# Reading a greasy helical site with an antibody

## The site and the starting antibody

The target, a putative modified peptide from an unclassified Duganella, set a mixed chemical problem. Its helices offered oily side chains such as M67, L79 and F80, but K70 and N63 sat among them. Beside the helices lay loops, including P55 and the chain's end at T85 and V86, where backbone groups were open to hydrogen bonds. A binder had to bury grease without stranding polar groups.

Target sequence: MNLPSHSSDAVNVLLDKLANDDDFRAKLLAQPAETLAGIGINAGAGDIPDLRTLPSKEVVQANRVAMQEKLGSPVAMALFLLAGTV

The binder was an antibody Fv, written here with H: for the heavy chain and L: for the light chain, each numbered sequentially.

Starting design, heavy and light chains: VH: QVQLQQSGPGLVKPSQTLSLTCGISGDSITNIFSFWNWLRQSPSRGLEWLGRTHHLHGGKNDYAVSMKSRITINPDTSRNQFSLQLNSVTPEDTAVYYCARGDFSDSGSTLSIFDVWGRGTLVTVSS VL: QSVLTQPPSASGTPGQRVTISCSGSSSNIGRNFVNWYQQVPGKPPKLLIYYNNNRASGVSDRFSGSKSGTSASLAISGLQSEDEADYYCEAWDSSLRAWVFGGGTKLTVL

Co-folded model of the target and the binder:
Amino acid sequence: MNLPSHSSDAVNVLLDKLANDDDFRAKLLAQPAETLAGIGINAGAGDIPDLRTLPSKEVVQANRVAMQEKLGSPVAMALFLLAGTV
Amino acid sequence: QVQLQQSGPGLVKPSQTLSLTCGISGDSITNIFSFWNWLRQSPSRGLEWLGRTHHLHGGKNDYAVSMKSRITINPDTSRNQFSLQLNSVTPEDTAVYYCARGDFSDSGSTLSIFDVWGRGTLVTVSS
Amino acid sequence: QSVLTQPPSASGTPGQRVTISCSGSSSNIGRNFVNWYQQVPGKPPKLLIYYNNNRASGVSDRFSGSKSGTSASLAISGLQSEDEADYYCEAWDSSLRAWVFGGGTKLTVL
């Protein structure tokens, strides 16, 4: 019997919003720490990339399962999805 | 086992374009967890990161600010490889050029490490 | 001048412990993880330590890393002749928006 994980709830909300919610995507790029905190993801300010991009909604939908299997924590997931800074 | 195979000319004249190619075996250029980097190493400047491409963000590239005006990195999904073009080279661009894979790890909360490297290609810029 | 500062050389005898320092700033080591690479002459760098203190696959437990404030350290215990190489530290720099490397430390095993 697999125990439910609290990280899956926050990860699911993040991925749902990234796949479907343009306003959330814009807020996440503009104010990442505050936006993540609003869905229960508390990333340290020093860990958040300075210049950020997001994968397209299509890429998020197509790769959702693979990302959840690779990245177990909501913080790691959020930082991976914001990768592409420079 | 992931391996990177570099190819390209070792001599380039000043003001011309340096072009190198890195072939990938054991992984895919479209792997969303992999970042594909170019770096270089010279006695005067040491190791320098030049830029990267990654599939997760639609192939959007990241370039070092110092290189941004001269550099292009192109993925080639059909050949499972990626290239470096560096325009308007001078003798200060003489270096050993490396391609390298960066892998995102769940053990930390930061980006890319350079866990697989190509063998390196010495490129001399000289007339 | 490299952004991260390493001693240009270090030495030890077989069996000894050697440490190699790496000094940075709040824009790099102070807020970001440190990685270490070993480079044998004529070969590409090889990942040794990642995210401050994790050994890469196949790396001996004689190698360890640590970080404090804006500085990092690579330690090599039980020094062996095959440890003779150049060692580089590396971190992301938020001000330069680039991965930056130390100038390298040439380790000699006497």

Both the structures and the outcomes were computed, not measured: each change in binding reflects how a structure prediction model scored that variant's interface. At the start, H:I32 and H:F33 lay over the helices, H:L56 and H:H57 covered the loop around P55, and H:F104 reached L79 and F80.

## CDR-H1 and CDR-H3 over the helices

Trial 1 made one mutation, H:I32D. The isoleucine, in CDR-H1, had sat against target N63, M67 and F80. Predicted binding was far weaker, and the starting design stayed the best design so far. The model no longer placed the aspartate with confidence. A likely reason is that a negative charge was poorly suited to a spot lined by M67 and F80.

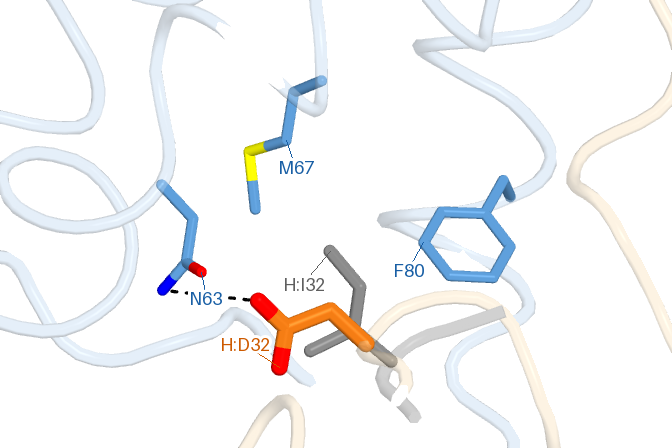
The mutation H:I32D near target N63, M67 and F80, with the old side chain in gray, the new one in orange and the target's residues in blue. Here and below, any dashes link polar atoms that lie close in one sampled model; the text counts only contacts that most of the models share.

Trial 2 combined H:F104W, H:S107L and H:L111Q in CDR-H3 with L:W99Y in CDR-L3. Before, H:F104 had touched target L71, L79 and F80, and H:L111 had touched A83; H:S107 and L:W99 had no steady contact. Predicted affinity increased, so all four mutations were carried forward in a new best design so far. H:W104 kept F80 and its backbone hydrogen-bonded to K70, while H:L107 lay against K70. H:Q111 and L:Y99 made no steady contact. The whole pose shifted, bringing H:F35 onto F80 and costing H:D62 its contact with V86. The larger aromatic and the added leucine may have suited this oily surface, but the trial could not divide the credit.

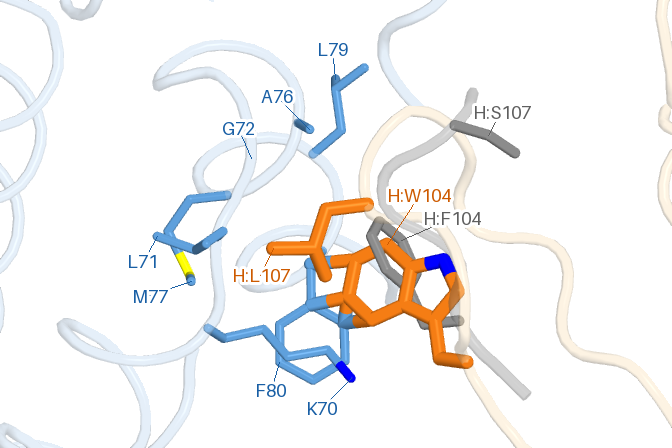
The mutations H:F104W and H:S107L beside target K70, L71, G72, A76, M77, L79 and F80.

Trial 3 paired H:I32L with H:L107M. In the best design so far, H:I32 touched target N63 and M67, and H:L107 touched K70. Predicted binding became far weaker, and neither mutation was kept. H:L32 held only N63, H:M107 lost K70, and H:H57 gained a hydrogen bond to the backbone of L54. Leucine is as oily as isoleucine but branches differently, so side-chain shape may have mattered, though the two changes were not separated.

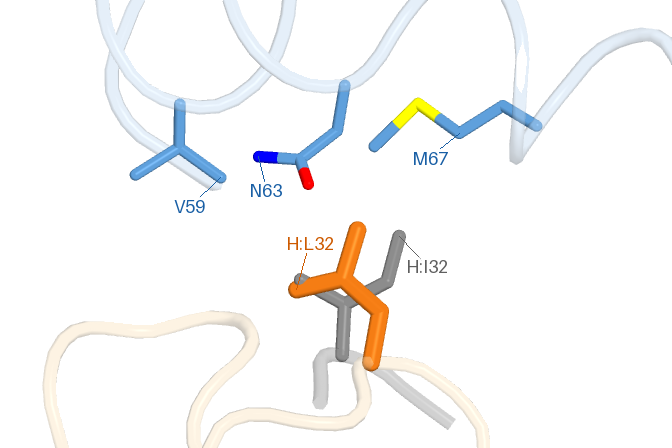
The mutation H:I32L beside target V59, N63 and M67.

Trial 4 tested H:I32F alone, again replacing the isoleucine that rested on target N63 and M67. Predicted affinity decreased sharply, and the best design so far was unchanged. The phenylalanine had no reliably modelled position. Since it is also oily, its greater bulk is the likelier problem.

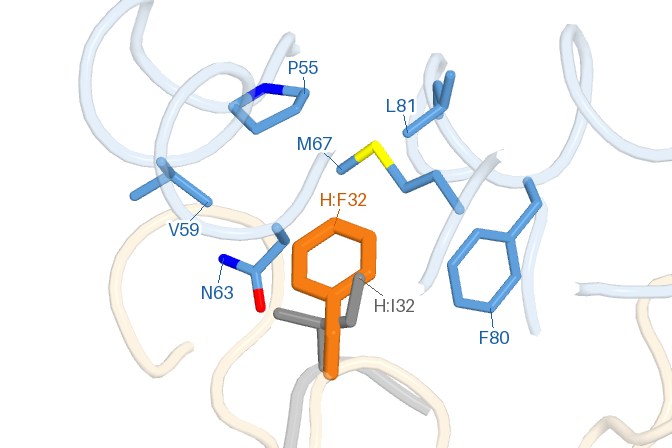
The mutation H:I32F beside target P55, V59, N63, M67, F80 and L81.

## CDR-H2 and the proline corner

Trial 5 changed H:L56F and H:K60R in CDR-H2 together with H:G102Q and H:W104F in CDR-H3. H:L56 had covered target P55, F80 and L81, H:K60 had only grazed T53, and H:G102 had no steady contact. H:W104 had touched F80, with a backbone hydrogen bond to K70. The outcome was a large loss of predicted binding, and the best design so far stood. None of the four new residues was placed confidently. Phenylalanine may have been too bulky at 56, but with four changes at once that remains a guess.

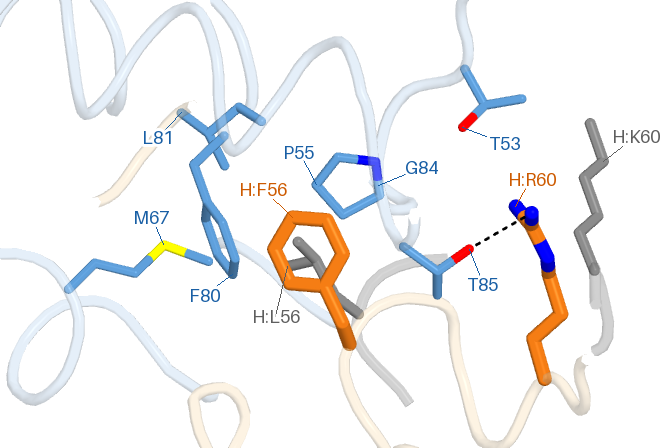
The mutations H:L56F and H:K60R near target T53, P55, M67, F80, L81, G84 and T85.

Trial 6 moved to CDR-L3 with L:R97K. The arginine had made only a faint contact with target L51. Predicted binding was weaker, and the arginine stayed in the best design so far. The lysine made no steady contact. Both side chains are positively charged, so charge alone does not account for the drop; the shorter reach of lysine might.

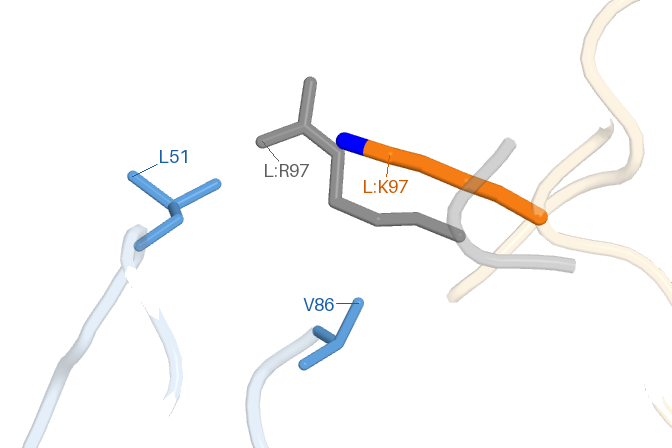
The mutation L:R97K near target L51 and V86.

Trial 7 was H:L56R, a single change to the leucine that covered target P55, F80 and L81. Predicted affinity fell by a large margin, leaving the best design so far in place. The model could not settle the arginine. Placing a positive charge where leucine had met oily side chains is a plausible cause.

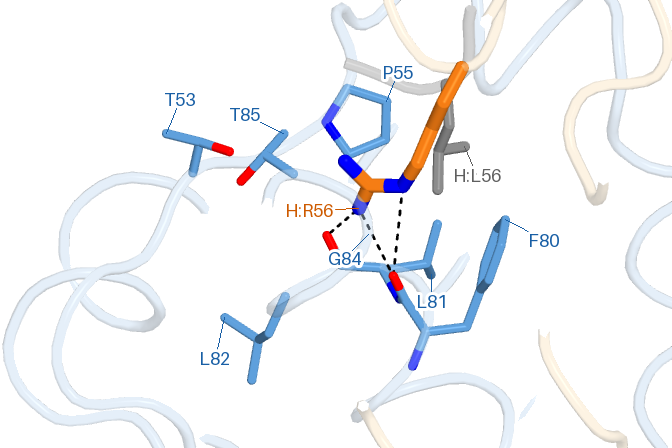
The mutation H:L56R near target T53, P55, F80, L81, L82, G84 and T85.

Trial 8 joined H:L56Y to L:R97A. The leucine's contacts were again target P55, F80 and L81, and the arginine's was the slight one with L51. Predicted binding came out far weaker, and both changes were dropped. H:Y56 kept P55 and formed a hydrogen bond to the backbone of L81, but no longer covered F80; L:A97 had no steady contact. The new hydrogen bond apparently did not make up for what was lost, though the share due to each mutation is unknown.

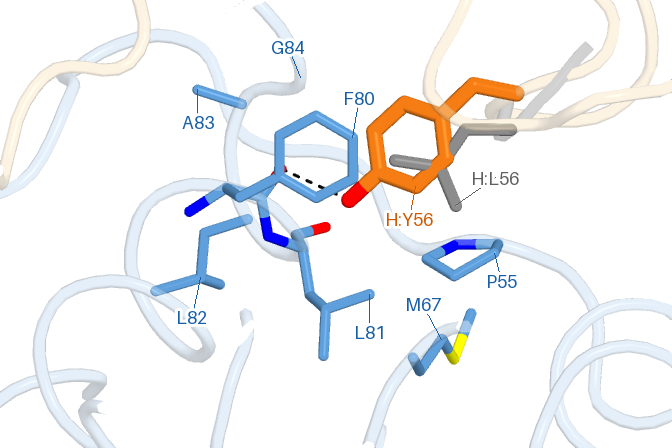
The mutation H:L56Y near target P55, M67, F80, L81, L82, A83 and G84.

Trial 9 brought together H:I32L, H:L56V, H:L107F and H:G108R. The old residues had touched, in turn, target N63 and M67; P55, F80 and L81; K70; and, weakly, A76. Predicted affinity was far lower, so the best design so far did not change. Yet H:L32 met N63, M67 and F80, H:F107 met K70 and M77, and H:W104 gained T85. H:V56 lost only L81, and H:R108 had no steady contact. These contacts do not explain so large a loss.

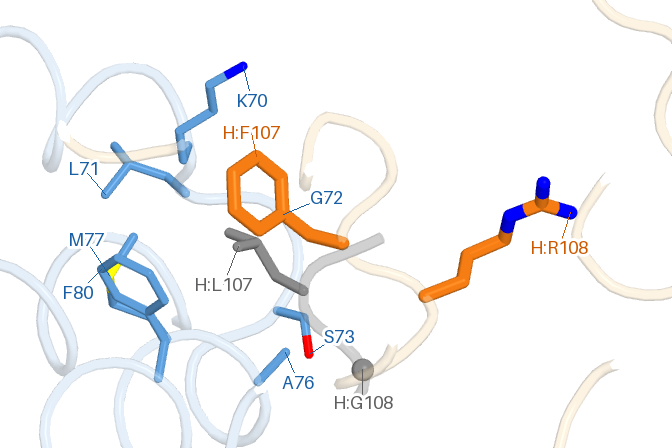
The mutations H:L107F and H:G108R near target K70, L71, G72, S73, A76, M77 and F80.

Trial 10 tried H:L56V with L:R97L. Here too, H:L56 had covered target P55, F80 and L81, while L:R97 grazed L51. The model again predicted much weaker binding, and neither mutation was carried forward. H:V56 still touched P55 and F80 but not L81, and L:L97 brushed L51 and V86. Valine is smaller than leucine and may have filled the site less well, although the light-chain change could have contributed.

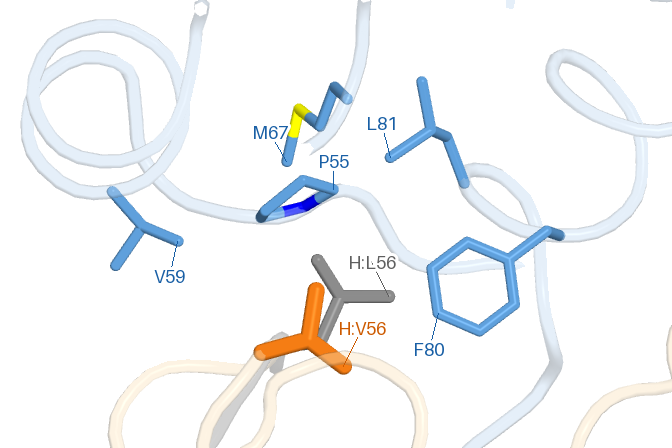
The mutation H:L56V near target P55, V59, M67, F80 and L81.

## The heavy-chain loops together

Trial 11 changed H:H54S and H:K60R in CDR-H2, and H:W104H and H:Q111W in CDR-H3. H:H54 and H:Q111 had no steady contact, H:K60 grazed target T53, and H:W104 touched F80 with its backbone bonded to K70. Predicted binding was essentially unchanged, and the best design so far was kept without these mutations. H:R60 now rested on T53, H:H104 on F80 and H:W111 on V86, while H:S54 stayed free. H:F35 gained G84, H:R52 gained T85, and the backbone of H:S105 bonded to K70. Gains and losses may have offset each other, since the large aromatic left one position and appeared at another.

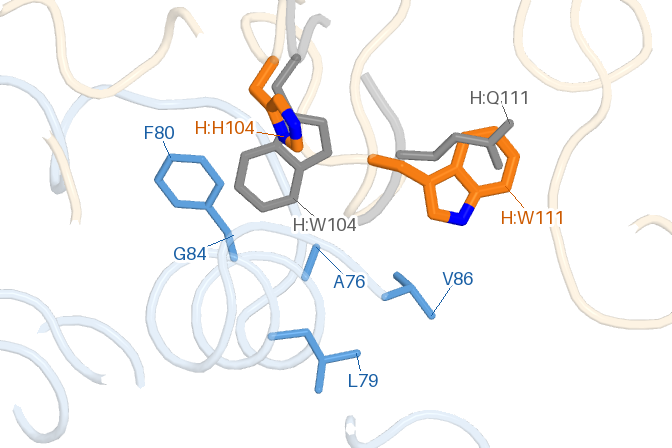
The mutations H:W104H and H:Q111W near target A76, L79, F80, G84 and V86.

Trial 12 paired H:F33Y with H:L107F. H:F33, in CDR-H1, had lain against target A66, M67, K70 and F80, and H:L107 against K70. Predicted affinity dropped steeply, and the best design so far remained. Neither new side chain was placed with confidence. Tyrosine's added hydroxyl may have fitted poorly among oily neighbors, but H:L107F changed too.

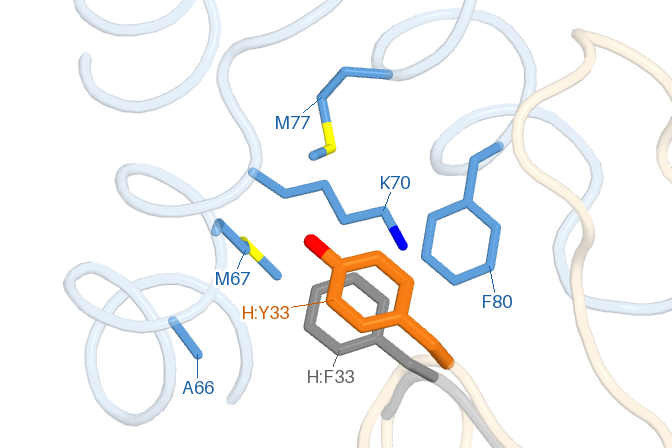
The mutation H:F33Y near target A66, M67, K70, M77 and F80.

Trial 13 introduced H:G58D in CDR-H2 and H:G102Q in CDR-H3, two glycines without steady contacts. Predicted binding was stronger, and both mutations entered the new best design so far. H:D58 lightly touched target S56 and V59, while H:Q102 still touched nothing steadily. Elsewhere, H:F35 gained G84, H:W104 gained T85, and H:H57 gained a hydrogen bond to the backbone of T53; H:T110 lost L79. A polar side chain near S56 is a reasonable part of the explanation, though H:G102Q was not tested apart from it.

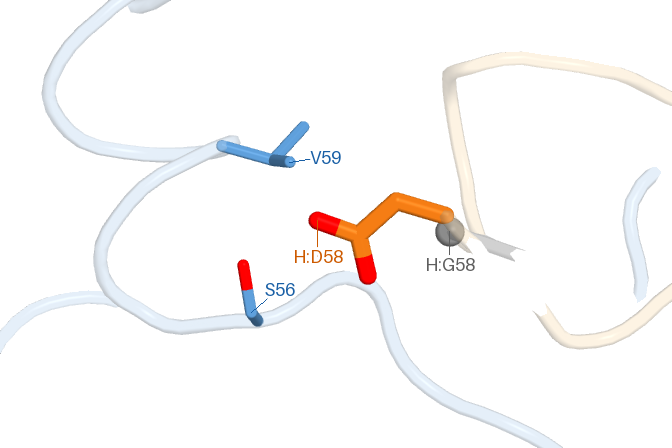
The mutation H:G58D near target S56 and V59.

Trial 14 was H:F33L alone, at the phenylalanine that covered target A66, M67, K70 and F80. Predicted binding weakened greatly, and the best design so far kept its phenylalanine. The leucine's position was not modelled confidently. Leucine is oily but lacks the broad aromatic ring, which probably mattered here.

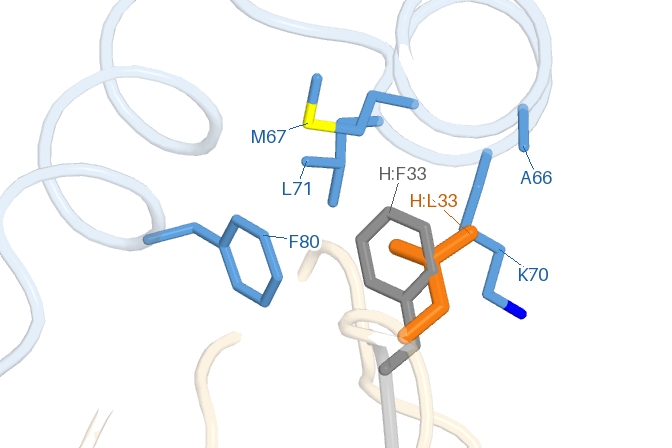
The mutation H:F33L near target A66, M67, K70, L71 and F80.

## The chain end and the loops around it

Trial 15 changed L:N32Y in CDR-L1, where the asparagine had no steady contact. Predicted affinity increased, and the tyrosine joined the new best design so far. It rested on target V86, an oily residue that a large aromatic could cover. H:F35 and H:R52 also gained T85, and the backbone of H:W104 bonded to K70, while H:L107 gave up M77 and F80.

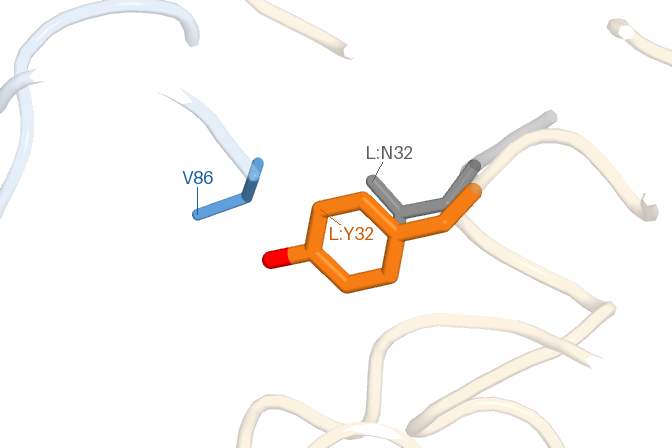
The mutation L:N32Y beside target V86.

Trial 16 combined H:L56Q, H:D58R and H:K60R with L:Y32M. H:L56 had touched target P55 and F80; H:D58 had by now formed hydrogen bonds to S56, including its backbone; H:K60 grazed T53; and L:Y32 covered V86. Predicted binding was far weaker, and all four were set aside. H:Q56 moved to T85 and V86, and H:R60 gained contacts and hydrogen bonds at L51, T53 and A83. H:R58 and L:M32 had no steady contact, and H:F35, H:R52 and H:T110 lost contacts at G84 or T85. The new arginine contacts did not offset the rest, perhaps because oily cover at 56 was lost.

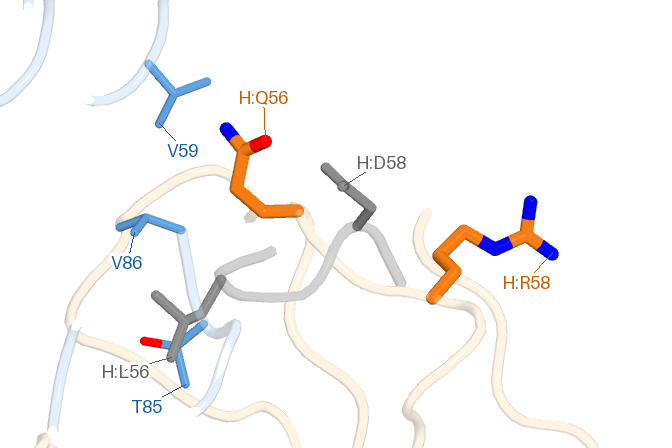
The mutations H:L56Q and H:D58R near target V59, T85 and V86, with the old binder laid onto the new pose.

Trial 17 joined H:H57F, H:T110M and H:Q111L with L:R97M. H:H57 had touched target T53, L54, P55 and A83 and hydrogen-bonded to the backbones of T53 and L81. H:T110 had touched L79 and F80, with backbone bonds to T85 and V86; H:Q111 lay on V86 and L:R97 on L51. Predicted affinity decreased, and the best design so far held. H:F57 kept the packing but not the hydrogen bonds, which phenylalanine's side chain cannot form. H:M110 touched A76 and L79 without those backbone bonds, and H:L111 and L:M97 made only faint contacts. H:L107 gained M77 and F80, while H:F35 and H:R52 lost T85. Lost polar contacts are a likely factor, shared among several changes.

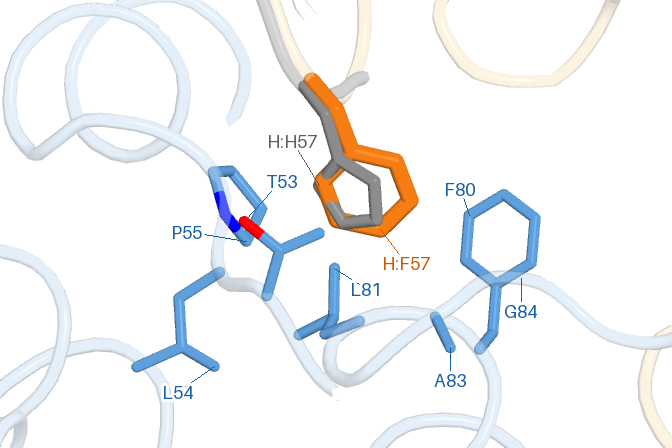
The mutation H:H57F near target T53, L54, P55, F80, L81, A83 and G84.

Trial 18 tested H:D58E with L:R97N. H:D58 had hydrogen-bonded to target S56, and L:R97 had rested on L51. Predicted binding stayed about level, so the best design so far kept its aspartate and arginine. H:E58 only grazed S56 and V59, and L:N97 had no steady contact. Glutamate carries the same negative charge as aspartate, which may be why little changed, though the contacts alone would have suggested a loss.

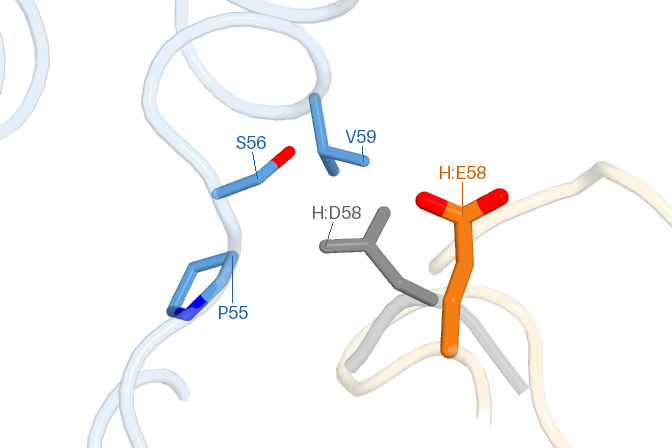
The mutation H:D58E near target P55, S56 and V59.

The overall best was therefore the design from trial 15, with H:G58D, H:G102Q, H:F104W, H:S107L, H:L111Q, L:N32Y and L:W99Y. Its predicted binding was far stronger than the start's.

Best design, heavy and light chains: VH: QVQLQQSGPGLVKPSQTLSLTCGISGDSITNIFSFWNWLRQSPSRGLEWLGRTHHLHDGKNDYAVSMKSRITINPDTSRNQFSLQLNSVTPEDTAVYYCARQDWSDLGSTQSIFDVWGRGTLVTVSS VL: QSVLTQPPSASGTPGQRVTISCSGSSSNIGRYFVNWYQQVPGKPPKLLIYYNNNRASGVSDRFSGSKSGTSASLAISGLQSEDEADYYCEAWDSSLRAYVFGGGTKLTVL

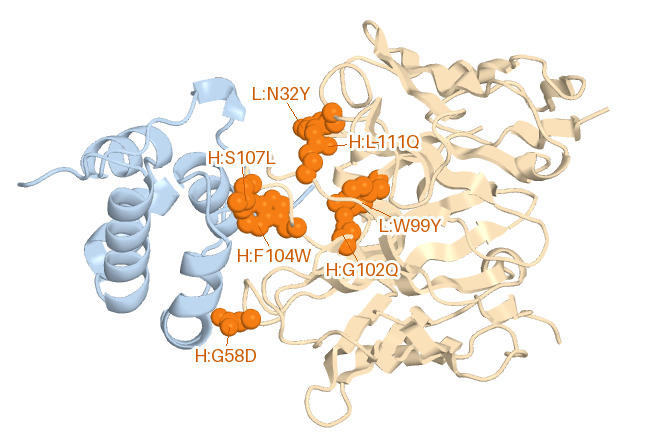
The whole final complex, with the target in pale blue, the binder in pale orange and the side chains that differ from the start as orange spheres.

## What this target wants from a binder

The predictions favored a closely fitted oily core. At H:32, isoleucine against target N63 and M67 was favored over aspartate and phenylalanine, each tested alone; leucine also did poorly, but only in combinations. At H:33, phenylalanine over A66, M67, K70 and F80 was favored over leucine, and probably over tyrosine.

At H:56, leucine on P55 and F80 was the best choice seen. Arginine alone was much worse, and every group containing another replacement also lost heavily. At H:104, a large aromatic on F80 looked useful, but tryptophan was never isolated, and a group with histidine there was predicted to be no worse.

Around this core, the predictions favored polar partners for the loops: histidine at H:57 for the backbones of T53 and L81, and an acidic residue at H:58 near S56, both with the doubt that comes from grouped mutations. On the light chain, tyrosine at L:32 covering V86 was supported by a trial of its own. Arginine at L:97 was modestly favored over lysine, while its other replacements came only in groups.

What the predictions advise against is charge at H:32 or H:56, and swapping one oily side chain for another in the core as if they were equivalent. New contacts alone were also a poor guide, because several variants gained them and were still predicted to bind less well.